# Mutating a minibinder against an ArsR/SmtB family transcription factor

The target is an ArsR/SmtB family transcription factor from Wielerella bovis.

Target sequence: MIILLIRQPENYVSGCLNCYICLVNNNQNKLQMLKTNLTDTQNTLEHTAQMLKAMSHPERLAILLELSRNEASLQELSQYTGLSPTQLSAHLTKMRQLGMVDYTRFMRIVQYRITSDIVRSVLKTLPQYPLERK

Starting binder: QSLVAQAAERIAAELVAAGPDFSEELFRRMDELYDEFLREHGLPPEPDDPGTPEEPSPKDQVMQYVLEAWKAARRRRRAAAAQ

Here is the predicted structure of the unmutated complex.
Amino acid sequence: MIILLIRQPENYVSGCLNCYICLVNNNQNKLQMLKTNLTDTQNTLEHTAQMLKAMSHPERLAILLELSRNEASLQELSQYTGLSPTQLSAHLTKMRQLGMVDYTRFMRIVQYRITSDIVRSVLKTLPQYPLERK
Amino acid sequence: QSLVAQAAERIAAELVAAGPDFSEELFRRMDELYDEFLREHGLPPEPDDPGTPEEPSPKDQVMQYVLEAWKAARRRRRAAAAQ
Repeated sequence: MIILLIRQPENYVSGCLNCYICLVNNNQNKLQMLKTNLTDTQNTLEHTAQMLKAMSHPERLAILLELSRNEASLQELSQYTGLSPTQLSAHLTKMRQLGMVDYTRFMRIVQYRITSDIVRSVLKTLPQYPLERK
Repeated sequence: QSLVAQAAERIAAELVAAGPDFSEELFRRMDELYDEFLREHGLPPEPDDPGTPEEPSPKDQVMQYVLEAWKAARRRRRAAAAQ
């Protein structure tokens, strides 16, 4: 037993080193997973706050309320909200970058929709605002 | 009544009655039903080319009609449920 350890220190050290490397890798994997979970929670809170901040703008809120009723094209949103296509495009781009809305395209059809459950949940708490739909 | 109008009305009626919610699947179903309509009438498949805005393809015309009809039906159902 002592002779084996002395006779082949590379094998013994290699075996111990492999055990150490396995233990260190397992502990680092646990630490990395724990750090990743804490970071994911913080990033989720920051993302949610960014969405809520974007929703606080009255024009974006009006767009989101219309999209909560139906998917819509840019032209339909302009008709429903009274916003110009330029104003709408800017708002939709910002909200899309935050994952709040997106569009579905098929051939010439482009239809925006809400893509965030958080956004839908917040909108459900709001009263029905009287908007002209003609 | 033209074949375009017949296709649009039939596909819209089916999707309003039993189609999926708004999604990529709704558009896949629209596309499938149009292809089925063409086959039933002995017509070749049509590409997804919408044509031009001034001269839209038959398929583009059908898809626009179907989507508008589907959205109108959903608005009516939601208005009734809010009562």

Every structure here was computed, and every binding outcome is a prediction rather than a measurement.

1. The first design changed binder Leu67 to Gln, in helix 3, where the leucine rested against target Ile109 and Gln111. It was predicted to bind far worse, and the starting sequence remained the working design. No reliable binding arrangement emerged, perhaps because a polar amide is a poor partner for the greasy Ile109.

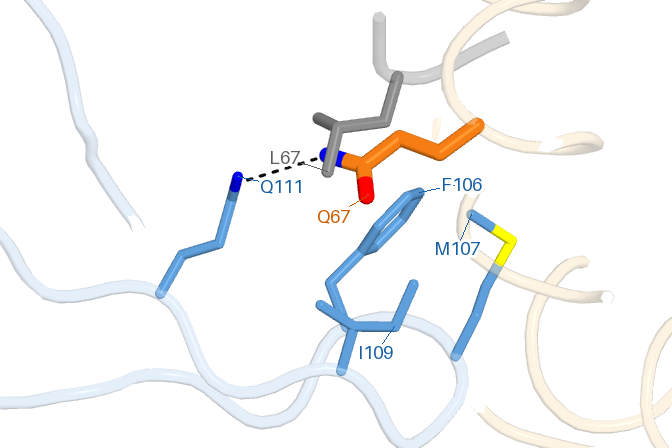
Leu67 to Gln near target Phe106, Met107, Ile109 and Gln111, with the old side chain gray, the new one orange and target residues blue. Only one of the repeated predictions is pictured each time, with dashes for its possible hydrogen bonds; the description keeps to bonds found in a majority of the models.

2. In binder helix 2, Asp31, which lay against target Phe106, became Thr. The mutation was predicted to be harmless but no help, and was not kept. Threonine only grazed the ring, and binder Pro50 lost its backbone hydrogen bond to target Arg108. Neither contact appeared essential.

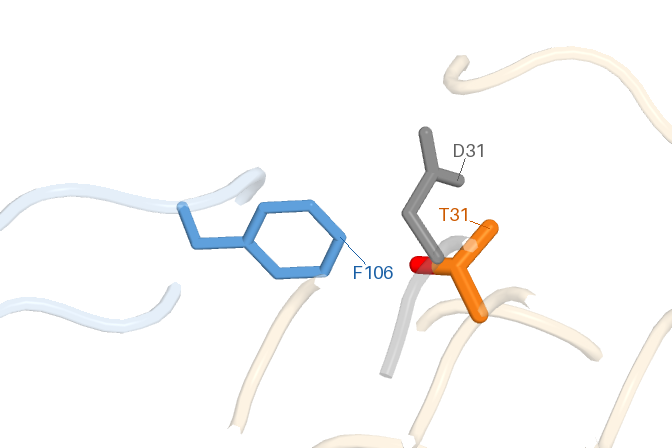
Asp31 to Thr beside target Phe106.

3. Phe22 to Leu altered a binder loop residue that touched target Glu71, Thr104, Gln111 and Arg113. This design scored level with the working design, which stayed. Leucine reached only Glu71, so the ring's broad footprint apparently contributed little.

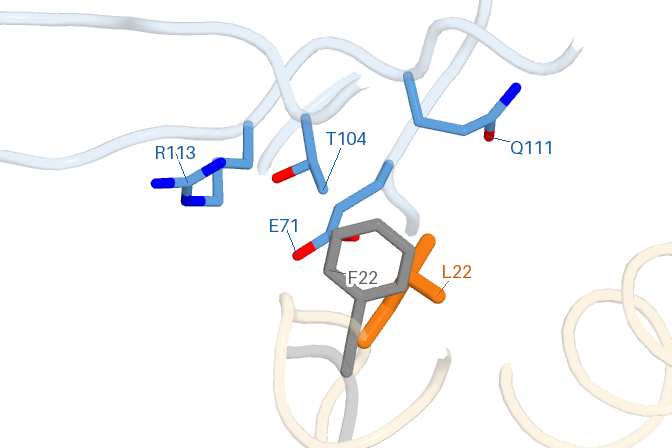
Phe22 to Leu with target Glu71, Thr104, Gln111 and Arg113.

4. Binder Leu67, the neighbor of target Ile109 and Gln111, was changed to Thr. This was expected to reduce affinity and was dropped. The binder's placement became uncertain. Threonine is shorter and more polar than leucine, and probably could not cover the same hydrophobic surface.

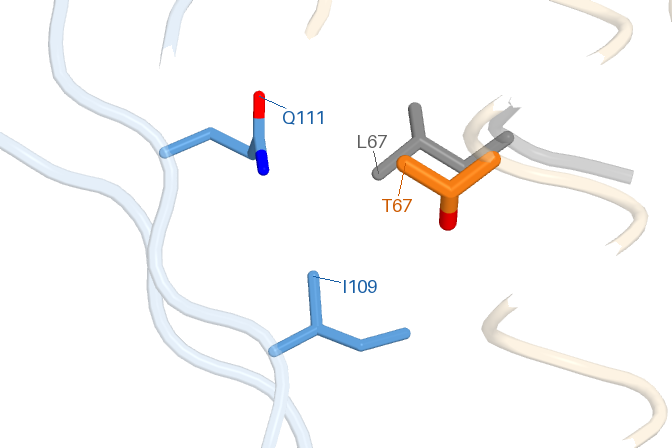
Leu67 to Thr near target Ile109 and Gln111.

5. Arg74 to Lys replaced a binder helix 3 residue that hydrogen-bonded to target Asn70 and formed a salt bridge with target Glu71. The result was predicted to bind better and became the working design. Lysine hardly reached either partner. Instead, binder Ser23 hydrogen-bonded to Glu71 and binder Glu24 met target Thr104, while binder Phe22 withdrew from most of its contacts. Releasing Glu71 may have let the start of helix 2 settle against the target.

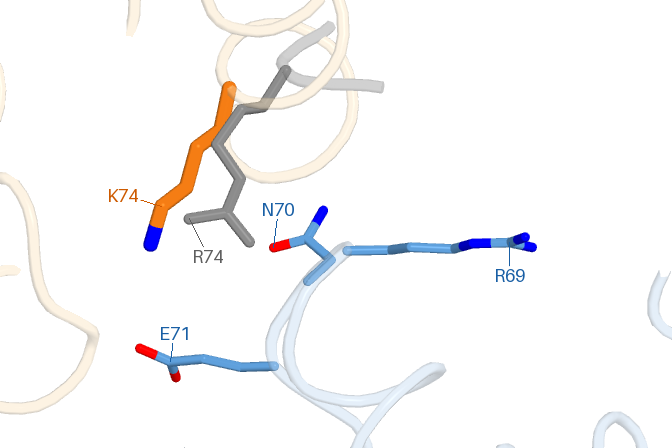
Arg74 to Lys beside target Arg69, Asn70 and Glu71.

6. Binder Met63, which leaned on target Phe106 from helix 3, became Asp. The mutation was predicted to be very harmful and was discarded. The complex had no dependable geometry, likely because burying a short, charged side chain against an aromatic ring costs it water without supplying a polar partner.

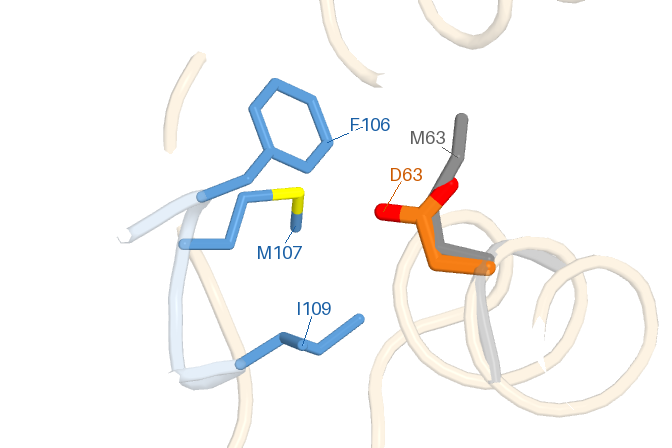
Met63 to Asp, laid onto the earlier design's pose, with target Phe106, Met107 and Ile109.

7. Two binder loop mutations came together, Gly19 to Glu and Phe22 to Thr. Gly19 had no lasting target contact, and Phe22 now touched target Arg113. The pair was expected to enhance affinity and joined the working design. Glu19 also stayed clear of the target, and Thr22 just brushed target Glu71. These contacts do not explain the gain, and neither mutation can be credited alone.

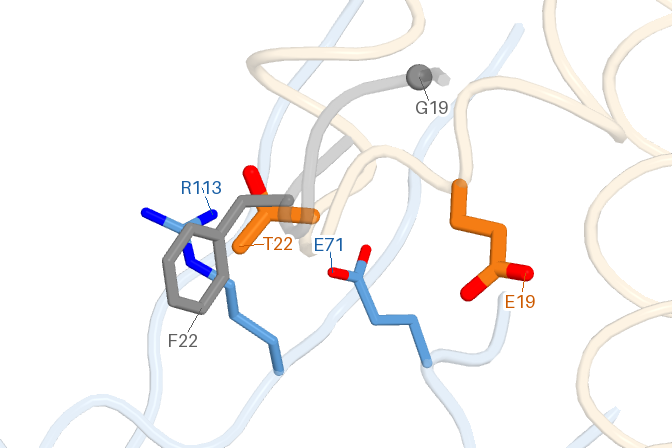
Phe22 to Thr and Gly19 to Glu, with target Glu71 and Arg113.

8. Asp31 to Glu lengthened the binder's acidic side chain beside target Phe106. Predicted binding was essentially unchanged, so Asp stayed. Glutamate still lay against the ring, although binder Phe27 lost touch with target Arg105. As with threonine, the position seemed tolerant of modest changes.

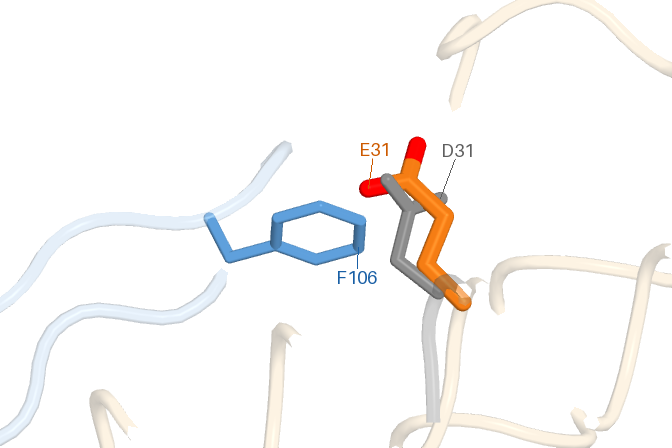
Asp31 to Glu beside target Phe106.

9. In the binder's long loop, Thr52, whose backbone hydrogen-bonded to target Arg108, became Ile. This design scored far below the working design and was set aside. Ile52 scarcely met Arg108. Binder Pro53 gained a backbone bond to that arginine, but Pro50 lost its own and Asp48 left target Met107. The threonine side chain may help shape the loop, which would explain why replacing it disturbed backbone contacts.

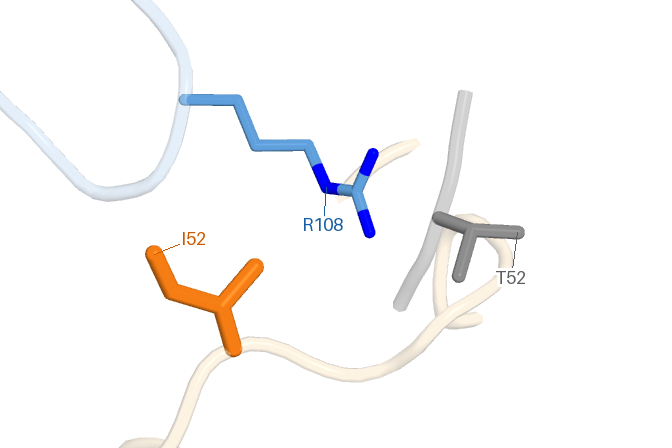
Thr52 to Ile near target Arg108, with the old binder laid onto the new pose.

10. Met30 to Ala trimmed a binder helix 2 residue that pressed against target Phe106. The design was expected to be a much stronger binder and became the working design. Alanine made no steady target contact, and binder Phe27 and Leu67 lost some of theirs. However, binder Thr22 reached target Arg113 and binder Ser23 hydrogen-bonded to target Thr104. Removing bulk may have let helix 2 sit more comfortably on the target's strands.

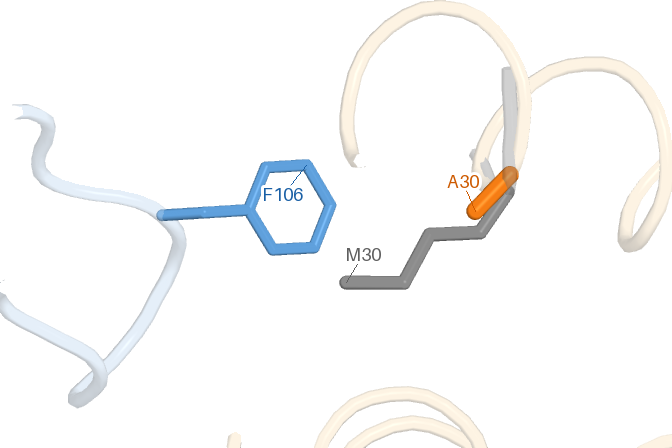
Met30 to Ala beside target Phe106.

11. The next design combined Glu24 to Asn with Trp70 to Lys. Binder Glu24 had touched target Thr104 and formed a salt bridge with target Arg113, while binder Trp70 lay against target Glu71. It was predicted to bind far worse and was not adopted. The new residues kept only faint contact with Thr104 and Glu71, respectively, and the contacts recently gained by binder Thr22 and Ser23 vanished. Losing the salt bridge, the large ring or both could be responsible.

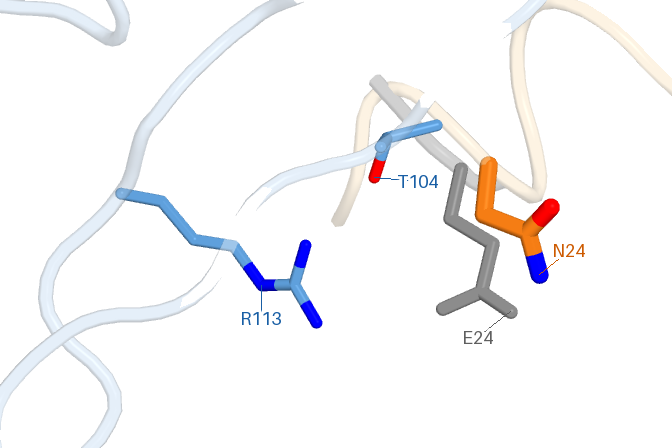
Glu24 to Asn with target Thr104 and Arg113.

12. Asp60 to Tyr was paired with Lys74 to Arg in binder helix 3. Asp60 had formed a salt bridge with target Arg108, and Lys74 had skimmed target Asn70. Together they were predicted to be neutral, leaving the working design as it was. Tyrosine spread across target Met107, Arg108 and Ile109, and Arg74 hydrogen-bonded to Asn70, while the binder's long loop lost some hold on Arg108. Gains and losses may have cancelled.

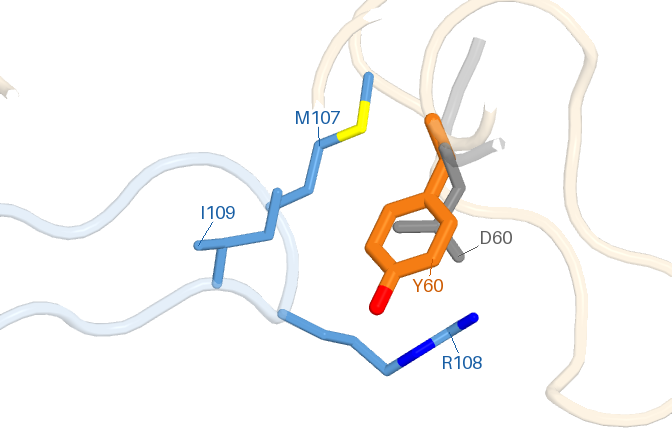
Asp60 to Tyr with target Met107, Arg108 and Ile109.

13. Near the end of binder helix 3, Arg78 lay along target Arg69 and hydrogen-bonded to its backbone. Changing Arg78 to Met was predicted to be harmless, without a gain, and was not carried forward. Methionine kept the contact but not the bond, suggesting that a long side chain was enough here.

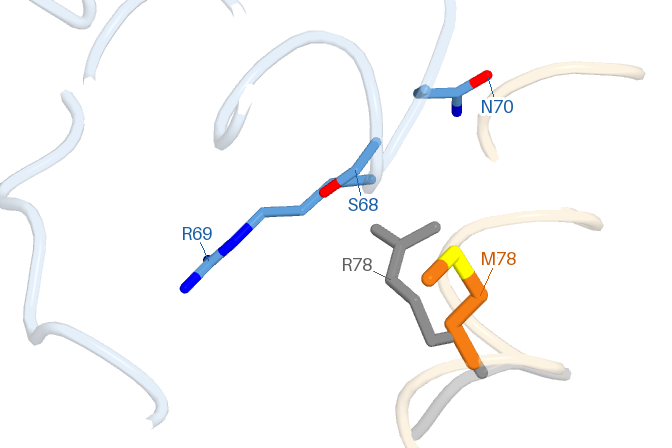
Arg78 to Met near target Ser68, Arg69 and Asn70.

14. Leu67 to Asn came with Arg78 to Glu, at binder positions then touching target Gln111 and Arg69, respectively. The design was expected to be a weaker binder and was dropped. Asn67 hydrogen-bonded to Gln111, but Glu78 made only slight contact with Arg69 despite their opposite charges. The result fit the earlier losses with polar residues at position 67, though Glu78 may have contributed.

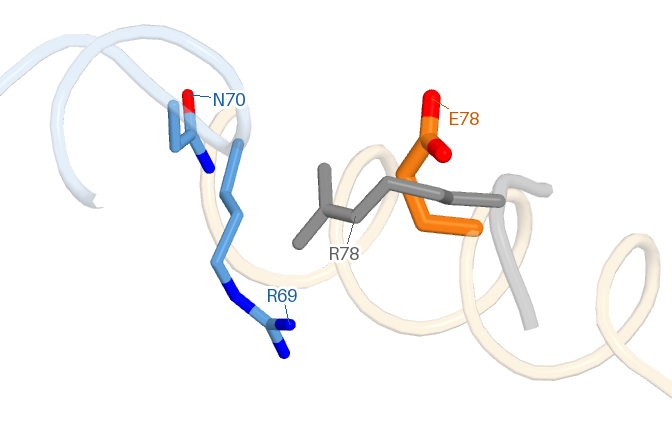
Arg78 to Glu near target Arg69 and Asn70.

15. Asp60 to Tyr was combined with Met63 to His, replacing the binder's salt bridge to target Arg108 and one of its contacts with target Phe106. This scored about even with the working design, which was retained. Tyrosine again covered target Met107, Arg108 and Ile109, and histidine stayed against Phe106. Unlike aspartate, a largely neutral ring can plausibly pack against phenylalanine.

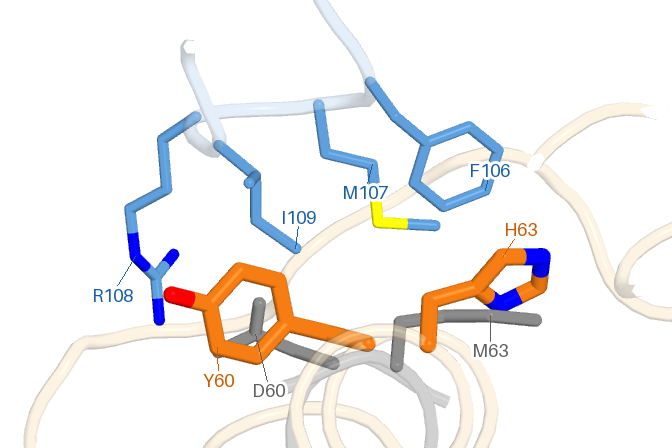
Asp60 to Tyr and Met63 to His, with target Phe106, Met107, Arg108 and Ile109.

16. Asp31 to Phe was made alongside Lys71 to Tyr. Binder Asp31 had touched target Phe106, while binder Lys71 formed a salt bridge with target Glu76 and hydrogen bonds with target Asn70, Glu71 and Gln111. The pair was predicted to be very harmful and was discarded. Phe31 touched Phe106 and target Met107. Tyr71 kept the bonds to Glu71 and Gln111 but lost the salt bridge, and binder Glu24 lost its own with target Arg113. Lost charge pairing, crowding near Phe106 or both may have been the cause.

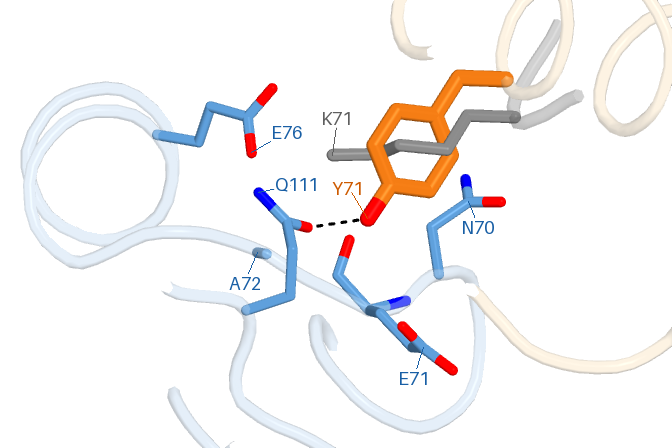
Lys71 to Tyr with target Asn70, Glu71, Ala72, Glu76 and Gln111.

The best overall was design 10, carrying Gly19 to Glu, Phe22 to Thr, Met30 to Ala and Arg74 to Lys. It was predicted to bind far better than the starting binder.

Final binder: QSLVAQAAERIAAELVAAEPDTSEELFRRADELYDEFLREHGLPPEPDDPGTPEEPSPKDQVMQYVLEAWKAAKRRRRAAAAQ

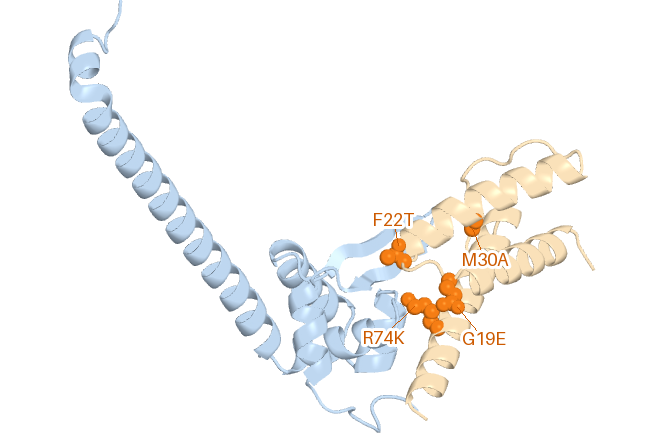
The final complex, with the target pale blue, the binder pale orange and the side chains that differ from the start as orange spheres.

Against this target, the predictions favor covering Phe106, Ile109 and Gln111 with binder Phe27, a sizeable uncharged residue at position 63 and leucine at 67. They also favor a small residue at binder position 30, and Thr52 in the loop whose backbone holds target Arg108.

Around that core, the favored design uses binder Ser23 to hydrogen-bond with target Glu71 and Thr104, and lysine rather than arginine at position 74. Binder Glu24 pairs with target Arg113, binder Lys71 pairs with target Glu76, and binder Trp70 rests on target Glu71. Those three look worth keeping, although each was changed only alongside another mutation. Binder positions 22, 31, 60 and 78 accepted some substitutions. The predictions argue against polar residues at binder position 67, aspartate at 63 and isoleucine at 52.